Binder variants against a DUF952 domain-containing protein

The target is a bacterial DUF952 domain-containing protein: MIFHIVKRGDWQQALDRRRYEPPSLAAEGFIHCSTLTQTLDTANRLFRGQTDLLLLYIDPEAVAGPLEWEPPADPGDERQAEIFPHLYGALNLDAVVQAVPFPCDPDGSFRWPQTVLT

The starting design is an 89-residue minibinder: SPEEEFEALIEEVLRSPSASPSFVRLLRVVFKYAENYEEALIVLAVMLDFAEFSPDDAEHLRRIIAALKEVVEEAEAEEERRGGGRRRR

Folding the sequences together gives this model.
Amino acid sequence: MIFHIVKRGDWQQALDRRRYEPPSLAAEGFIHCSTLTQTLDTANRLFRGQTDLLLLYIDPEAVAGPLEWEPPADPGDERQAEIFPHLYGALNLDAVVQAVPFPCDPDGSFRWPQTVLT
Amino acid sequence: SPEEEFEALIEEVLRSPSASPSFVRLLRVVFKYAENYEEALIVLAVMLDFAEFSPDDAEHLRRIIAALKEVVEEAEAEEERRGGGRRRR
């Protein structure tokens, strides 16, 4: 399973259009996705303090576009030894198995929910 | 054992007429790709805390998470009984 962080408003537009095409698709040629272990670090590096986020749960076998596992596109990303799922093409919505609210704490940081910790 | 109880619960839920098709699909994808029980627990716990489900699907999910916690806790307790392994080399 692969994951993608999106603003609720952008996700609503995708539902209305019946496909998801974030700015990265035009600008970089692909949609940035993450594994589970990469998701929390990505959220804390790139989404700190942002509200109204959703976490998309994506079935990698159901995506219509090519899925490639590549190092971070940004050479400034410290995670150069990791490979990330990059989706080359619009995300077909039937590949999304769940969209869940993904809130940060009051200090803007992200963590897994208390249910896991207890 | 907690693992046997968990496996029996999953089989029950996947066959349950009260589990929606979308919830069954979700469970199958989660368990297909989770590398271990702890990853499955994280994925499902995030859904329970933040997503909306029908009352029946939510109850199934709560039971699954409780059973998964027992599996993870037993695995951790078993590791502690063996002395953590890392010191014994």

Nothing here is measured in a lab: the structures are computed, and each effect is called from a prediction of the interface.

The first step is K69Y, and this variant is predicted to keep the affinity of the starting design. Lys69, on binder helix 4, lies against target Thr115 and hydrogen bonds to its backbone. Tyr69 finds no lasting partner, which suggests the bond is dispensable. The starting design remains the template, meaning the best design so far.

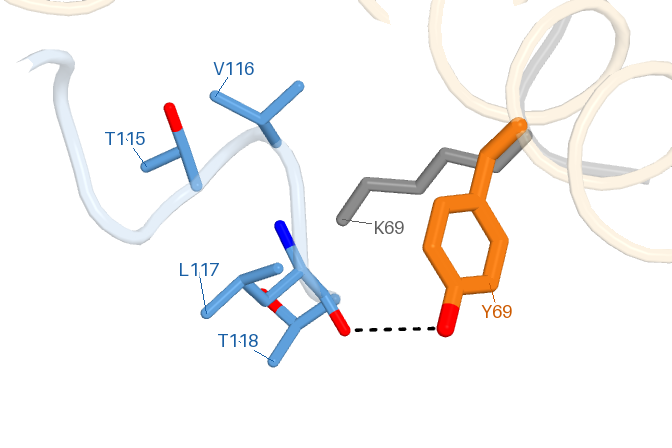
K69Y, with the old side chain in gray, the new one in orange and target Thr115 to Thr118 in blue. Here and below, any dashes link polar atoms that lie close in one sampled model; a bond that most other predictions lack is treated as absent in the text.

With R25E+L26Y, on binder helix 2, the predicted affinity falls. Glu25 cannot donate the hydrogen bond that Arg25 gives to the target Asp94 backbone, and position 26 shifts from target Val97 to Gln98. The salt bridge from binder Lys32 to target Glu61 also goes. Either swap could be responsible.

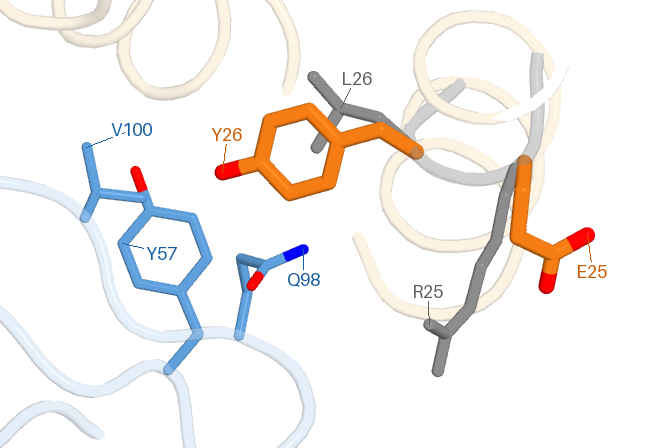
R25E+L26Y near target Tyr57, Gln98 and Val100, with the old binder laid onto the new pose.

Next is M47W+E73G, and modelled binding is essentially unchanged. On binder helix 3, Met47 rests against target Tyr57, whereas Trp47 makes a backbone hydrogen bond to it and reaches target Gln98. On helix 4, Gly73 gives up only a faint contact with target Thr118. Neither swap is kept.

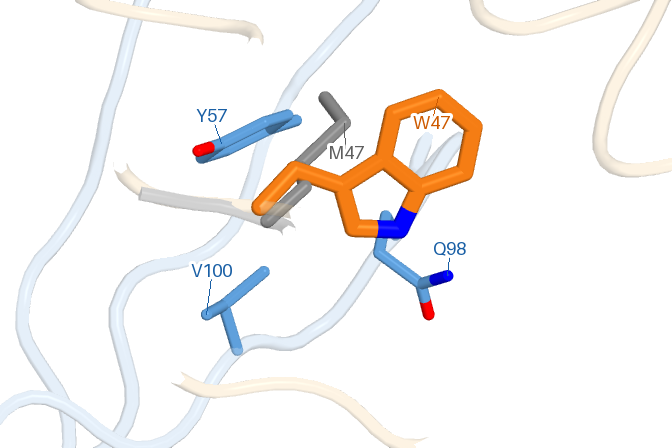
M47W beside target Tyr57, Gln98 and Val100.

Relative to the template, E39D+I42A is predicted to disfavor complex formation. Both swaps shorten side chains on binder helix 3. Asp39 no longer reaches target Leu36, and where Ile42 fits against target Leu36, Trp112 and Val116, Ala42 only grazes the patch. Lost hydrophobic burial is a plausible cause.

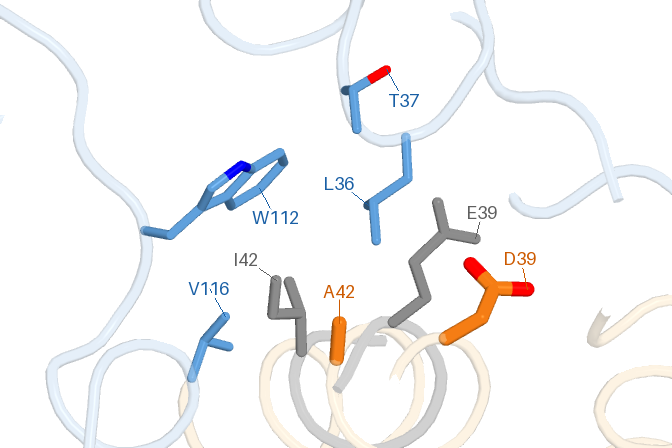
E39D+I42A with target Leu36, Thr37, Trp112 and Val116.

Taken as a pair, V29Y+V43W appears to disfavor binding in the prediction. Tyr29, on binder helix 2, keeps valine's target neighbors Met1, Asp59 and Val97. Trp43, on helix 3, trades target Leu36 for Met1 and loses the backbone hydrogen bond to target Tyr57. One or both rings may be too bulky.

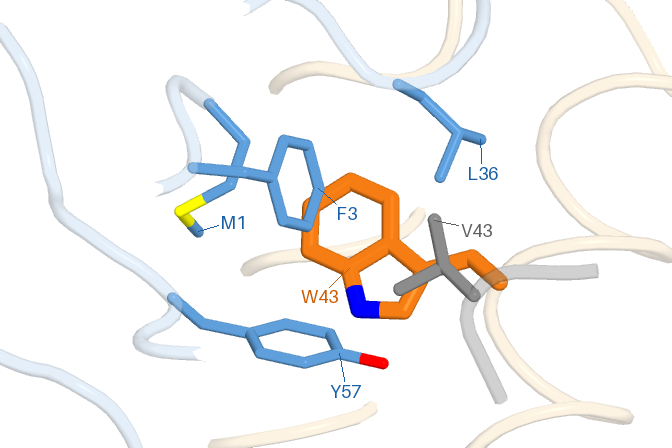
V43W among target Met1, Phe3, Leu36 and Tyr57.

When I42A is made alone, binding is expected to decrease. Alanine loses target Trp112 and Val116 and only brushes Leu36, while the backbone bond from binder Val43 to target Tyr57 disappears too. Isoleucine's bulk probably seats this part of the helix, and its removal could explain the E39D+I42A result.

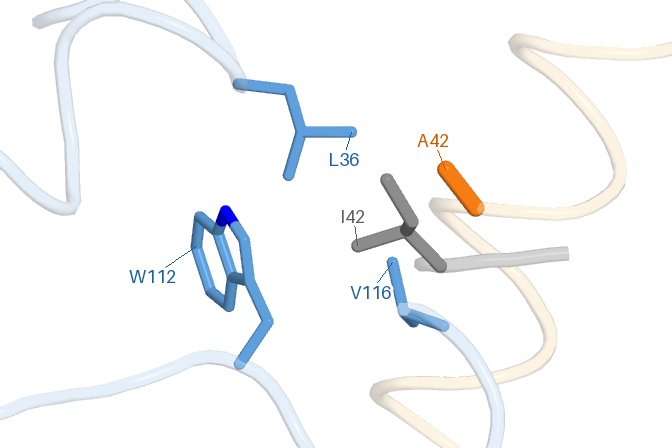
I42A facing target Leu36, Trp112 and Val116.

The F50N variant is predicted to gain a great deal of affinity. At the end of binder helix 3, Phe50 meets target Pro101, Pro103 and Pro113, and Asn50 lets go of Pro113. Binder Leu26 now reaches target Gln98, and binder Val30 reaches target Met1, though some contact with target Thr115 is lost. Removing the ring may let the binder settle better. This becomes the template.

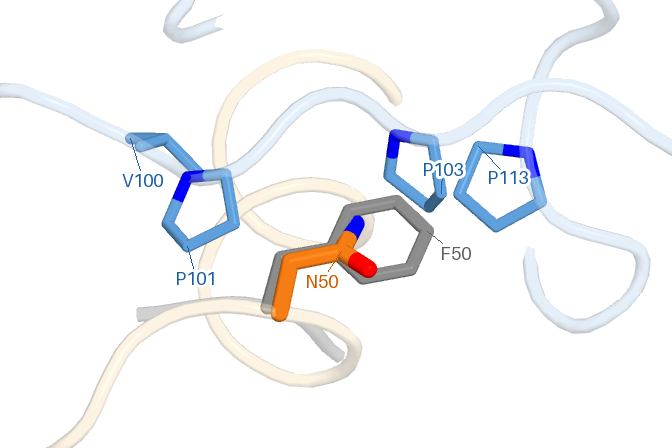
F50N alongside target Val100, Pro101, Pro103 and Pro113.

With L26Y, the computed affinity falls sharply. Binder Tyr26 touches target Val97 and Gln98 just as leucine does, so the contacts do not explain the drop. The larger, more polar ring may fit poorly, which could also contribute to the R25E+L26Y result.

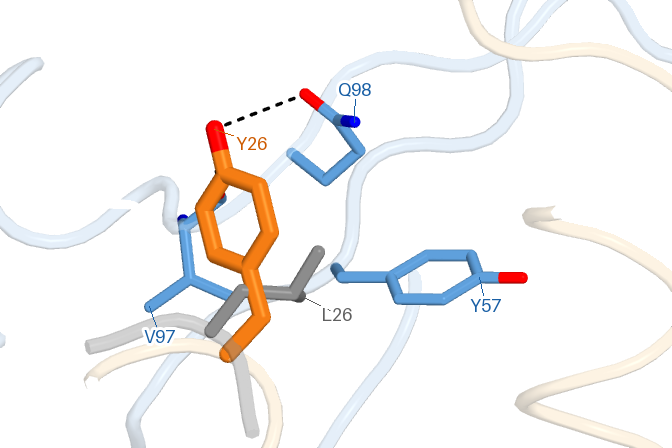
L26Y near target Tyr57, Val97 and Gln98.

For K69R, predicted binding holds steady. In this template Lys69 only skims target Thr115 and Thr118, whereas Arg69 hydrogen bonds to both backbones. Bonds to the end of the target chain may be too mobile or exposed to count for much. Lysine stays.

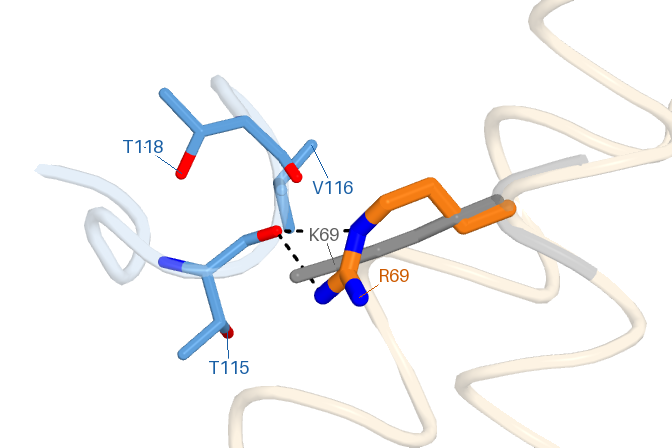
K69R with target Thr115, Val116 and Thr118.

Relative to the template, V29E+K69R is predicted to strongly disfavor complex formation. Arg69 again bonds to target Thr118 and is neutral alone, so V29E is the likely cause. Val29 sits against target Met1 and Asp59, and glutamate leaves both, plausibly repelled by the aspartate. The binder also loses its bond to target Asp94 and its salt bridge to target Glu61.

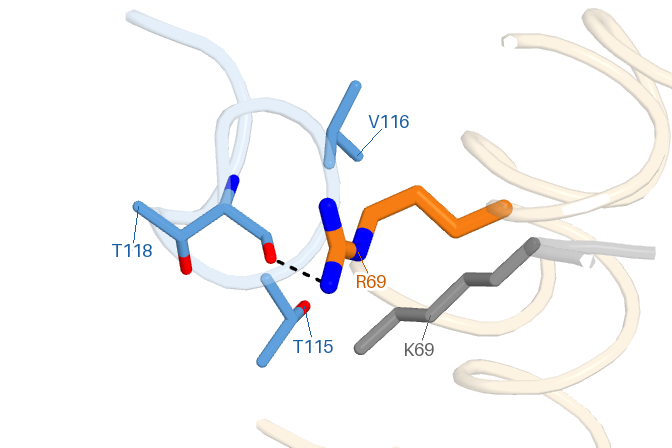
The K69R swap of this pair, beside target Thr115, Val116 and Thr118.

Taken together, V43A+I65V appears to favor binding in the model. Ala43 gives up valine's side-chain contacts with target Phe3, Leu36 and Tyr57 but keeps the backbone bond to Tyr57. On helix 4, Val65 lightly touches target Thr115, where Ile65 has no partner. A smaller residue at 43 may ease the fit, though neither swap is tested alone. Both enter the template.

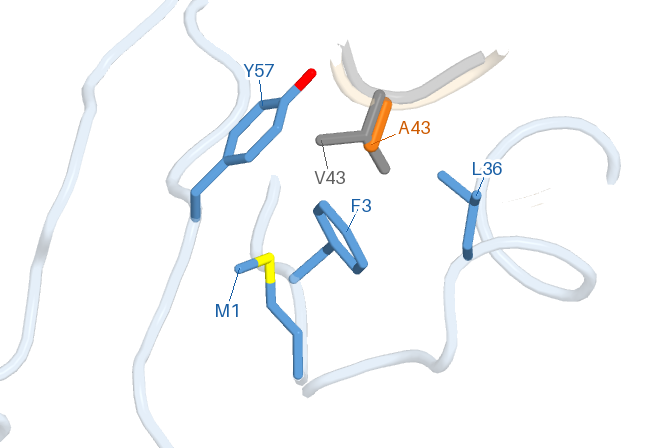
V43A among target Met1, Phe3, Leu36 and Tyr57.

Once E38R+M47L is added on binder helix 3, binding is expected to increase. Glu38 has no stable partner, while Arg38 donates a hydrogen bond to the target Val116 backbone. Leu47 keeps methionine's contact with target Tyr57 and adds target Val100, a nonpolar pairing that suits leucine. Both swaps are carried forward.

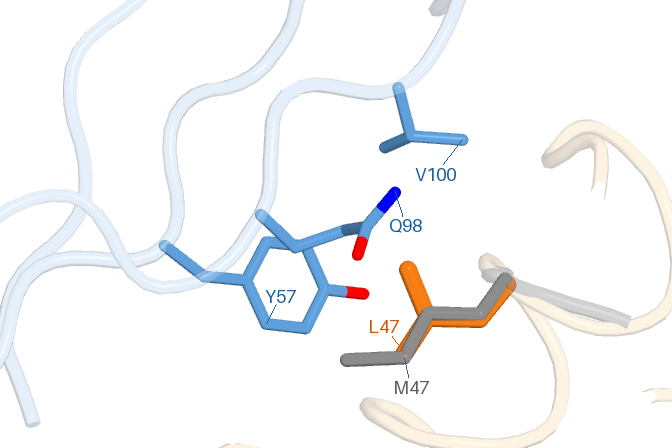
M47L with target Tyr57, Gln98 and Val100.

The R38V variant is predicted to keep the template's affinity. Valine loses the bond to target Val116, so that bond seems to matter little. The previous gain may therefore come from Leu47, from removing the charge of Glu38, or both. Arg38 stays.

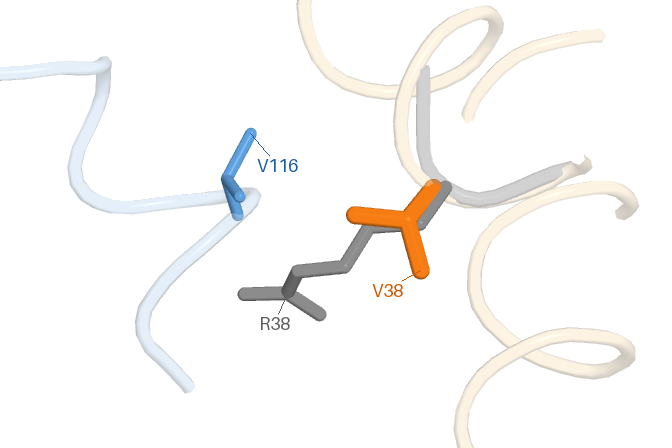
R38V near target Val116.

With L26K+N50S, the modelled affinity falls steeply. Lys26 hydrogen bonds to target Gln98 but brings a charge beside nonpolar target Val97. Ser50 leaves target Pro103 for Val100 and the Pro101 backbone, and binder Arg25 loses its hold on target Asp94 and Val97. The new bonds apparently do not compensate, and the loss cannot be assigned to either swap.

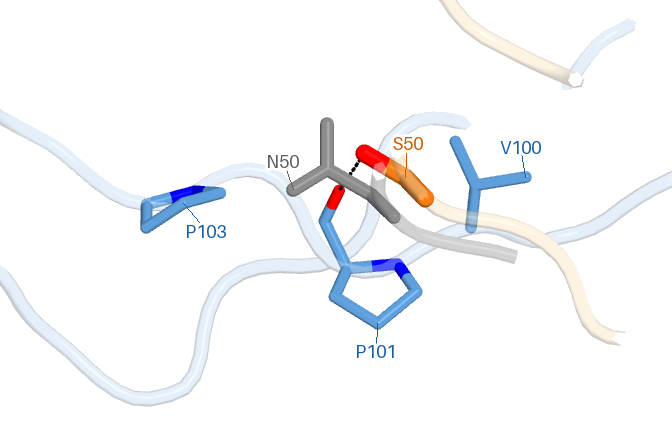
N50S beside target Val100, Pro101 and Pro103.

For D49F, on binder helix 3, predicted binding stays about the same. Aspartate and phenylalanine both lean on target Pro113, and the ring finds no further partner, suggesting a tolerant position. The swap is not kept.

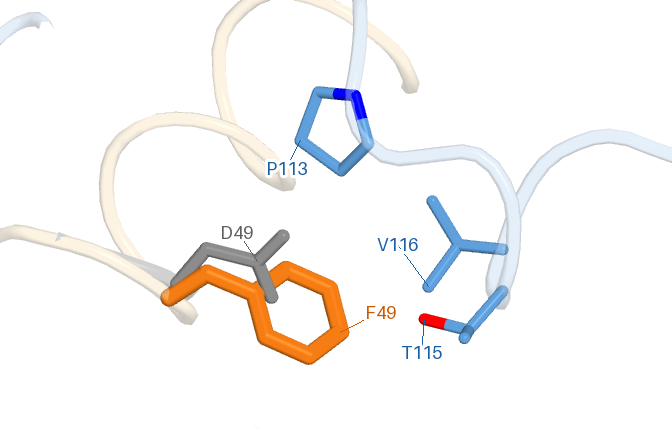
D49F with target Pro113, Thr115 and Val116.

Against the template, R25D+E39T is computed to disfavor complex formation. Thr39 preserves the contact with target Leu36, but Asp25 loses arginine's bond to the target Asp94 backbone and its contact with Val97. An acid near target Asp94 is the likelier problem, although this step does not isolate it.

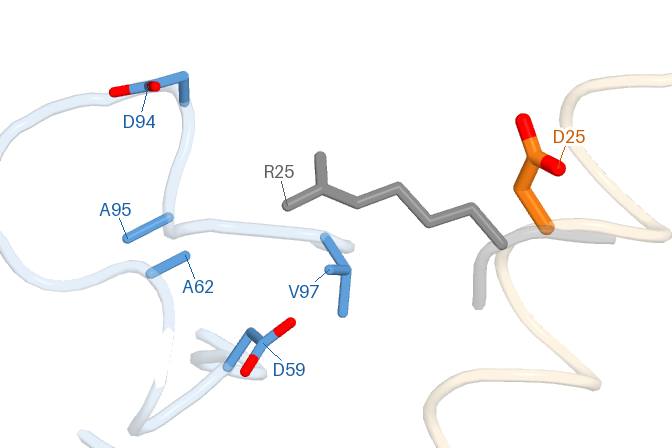
R25D near target Asp59, Asp94 and Val97.

As a pair, A45S+K69R appears neutral for predicted binding. Ser45, on binder helix 3, touches target Pro113 as alanine does, and position 69 moves its hydrogen bond from the backbone of target Thr118 to that of Thr115. Both swaps are conservative, and neither is kept.

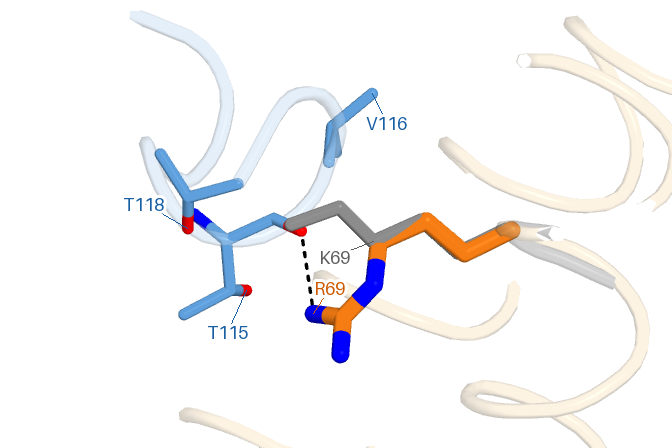
K69R alongside target Thr115, Val116 and Thr118.

With V30M+E39W in place, binding is expected to stay level with the template. Met30, on binder helix 2, adds target Tyr57 to the existing Met1 contact, and Trp39 extends from target Leu36 to Thr37 and Trp112. The extra contact brings no evident benefit, so the template stands.

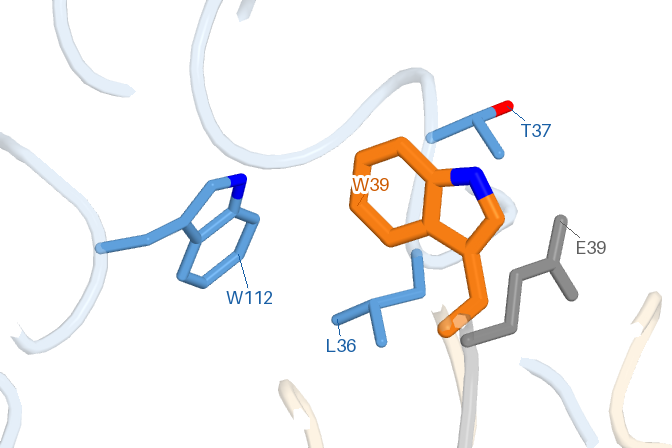
E39W with target Leu36, Thr37 and Trp112.

The best design overall carries E38R+V43A+M47L+F50N+I65V and is predicted to bind far better than the start, with a confidently modelled interface: SPEEEFEALIEEVLRSPSASPSFVRLLRVVFKYAENYREALIALAVLLDNAEFSPDDAEHLRRIVAALKEVVEEAEAEEERRGGGRRRR

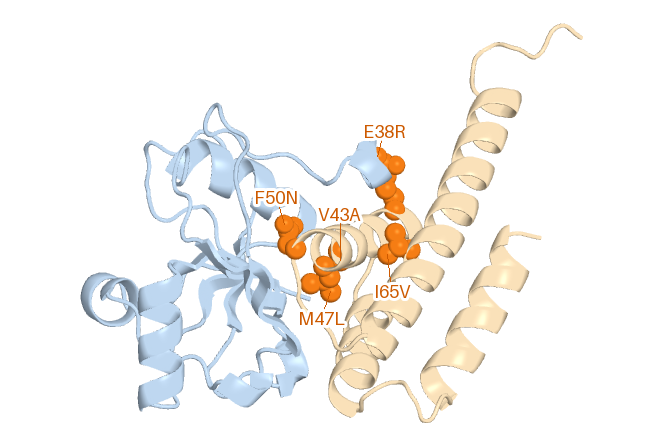
The final complex, with the target in pale blue, the binder in pale orange and side chains that differ from the start as orange spheres.

The predictions favor a binder that meets this target through helices 2 and 3, mostly with modest side chains. On helix 2, they favor aliphatic Leu26 against target Val97 and Gln98, and Val29 against target Met1 and Asp59. Around these, binder Arg25 bonds to the target Asp94 backbone, and binder Lys32 and Tyr33 engage target Glu61. On helix 3, they favor the hydrophobic bulk of Ile42 against target Leu36, Trp112 and Val116, and strongly prefer asparagine to phenylalanine at 50, by the target's prolines. Small Ala43 and nonpolar Leu47 beside target Tyr57 belong to favorable pairs, though neither is tested alone.

The clearest things to avoid in the binder are tyrosine at 26, glutamate at 29 and alanine at 42. Acids at 25, lysine at 26, serine at 50 and large rings at 29 or 43 are suspect on paired evidence only. Binder positions 30, 38, 39, 45, 49 and 69 each accept some change, and extra contacts or hydrogen bonds there do not reliably raise predicted affinity.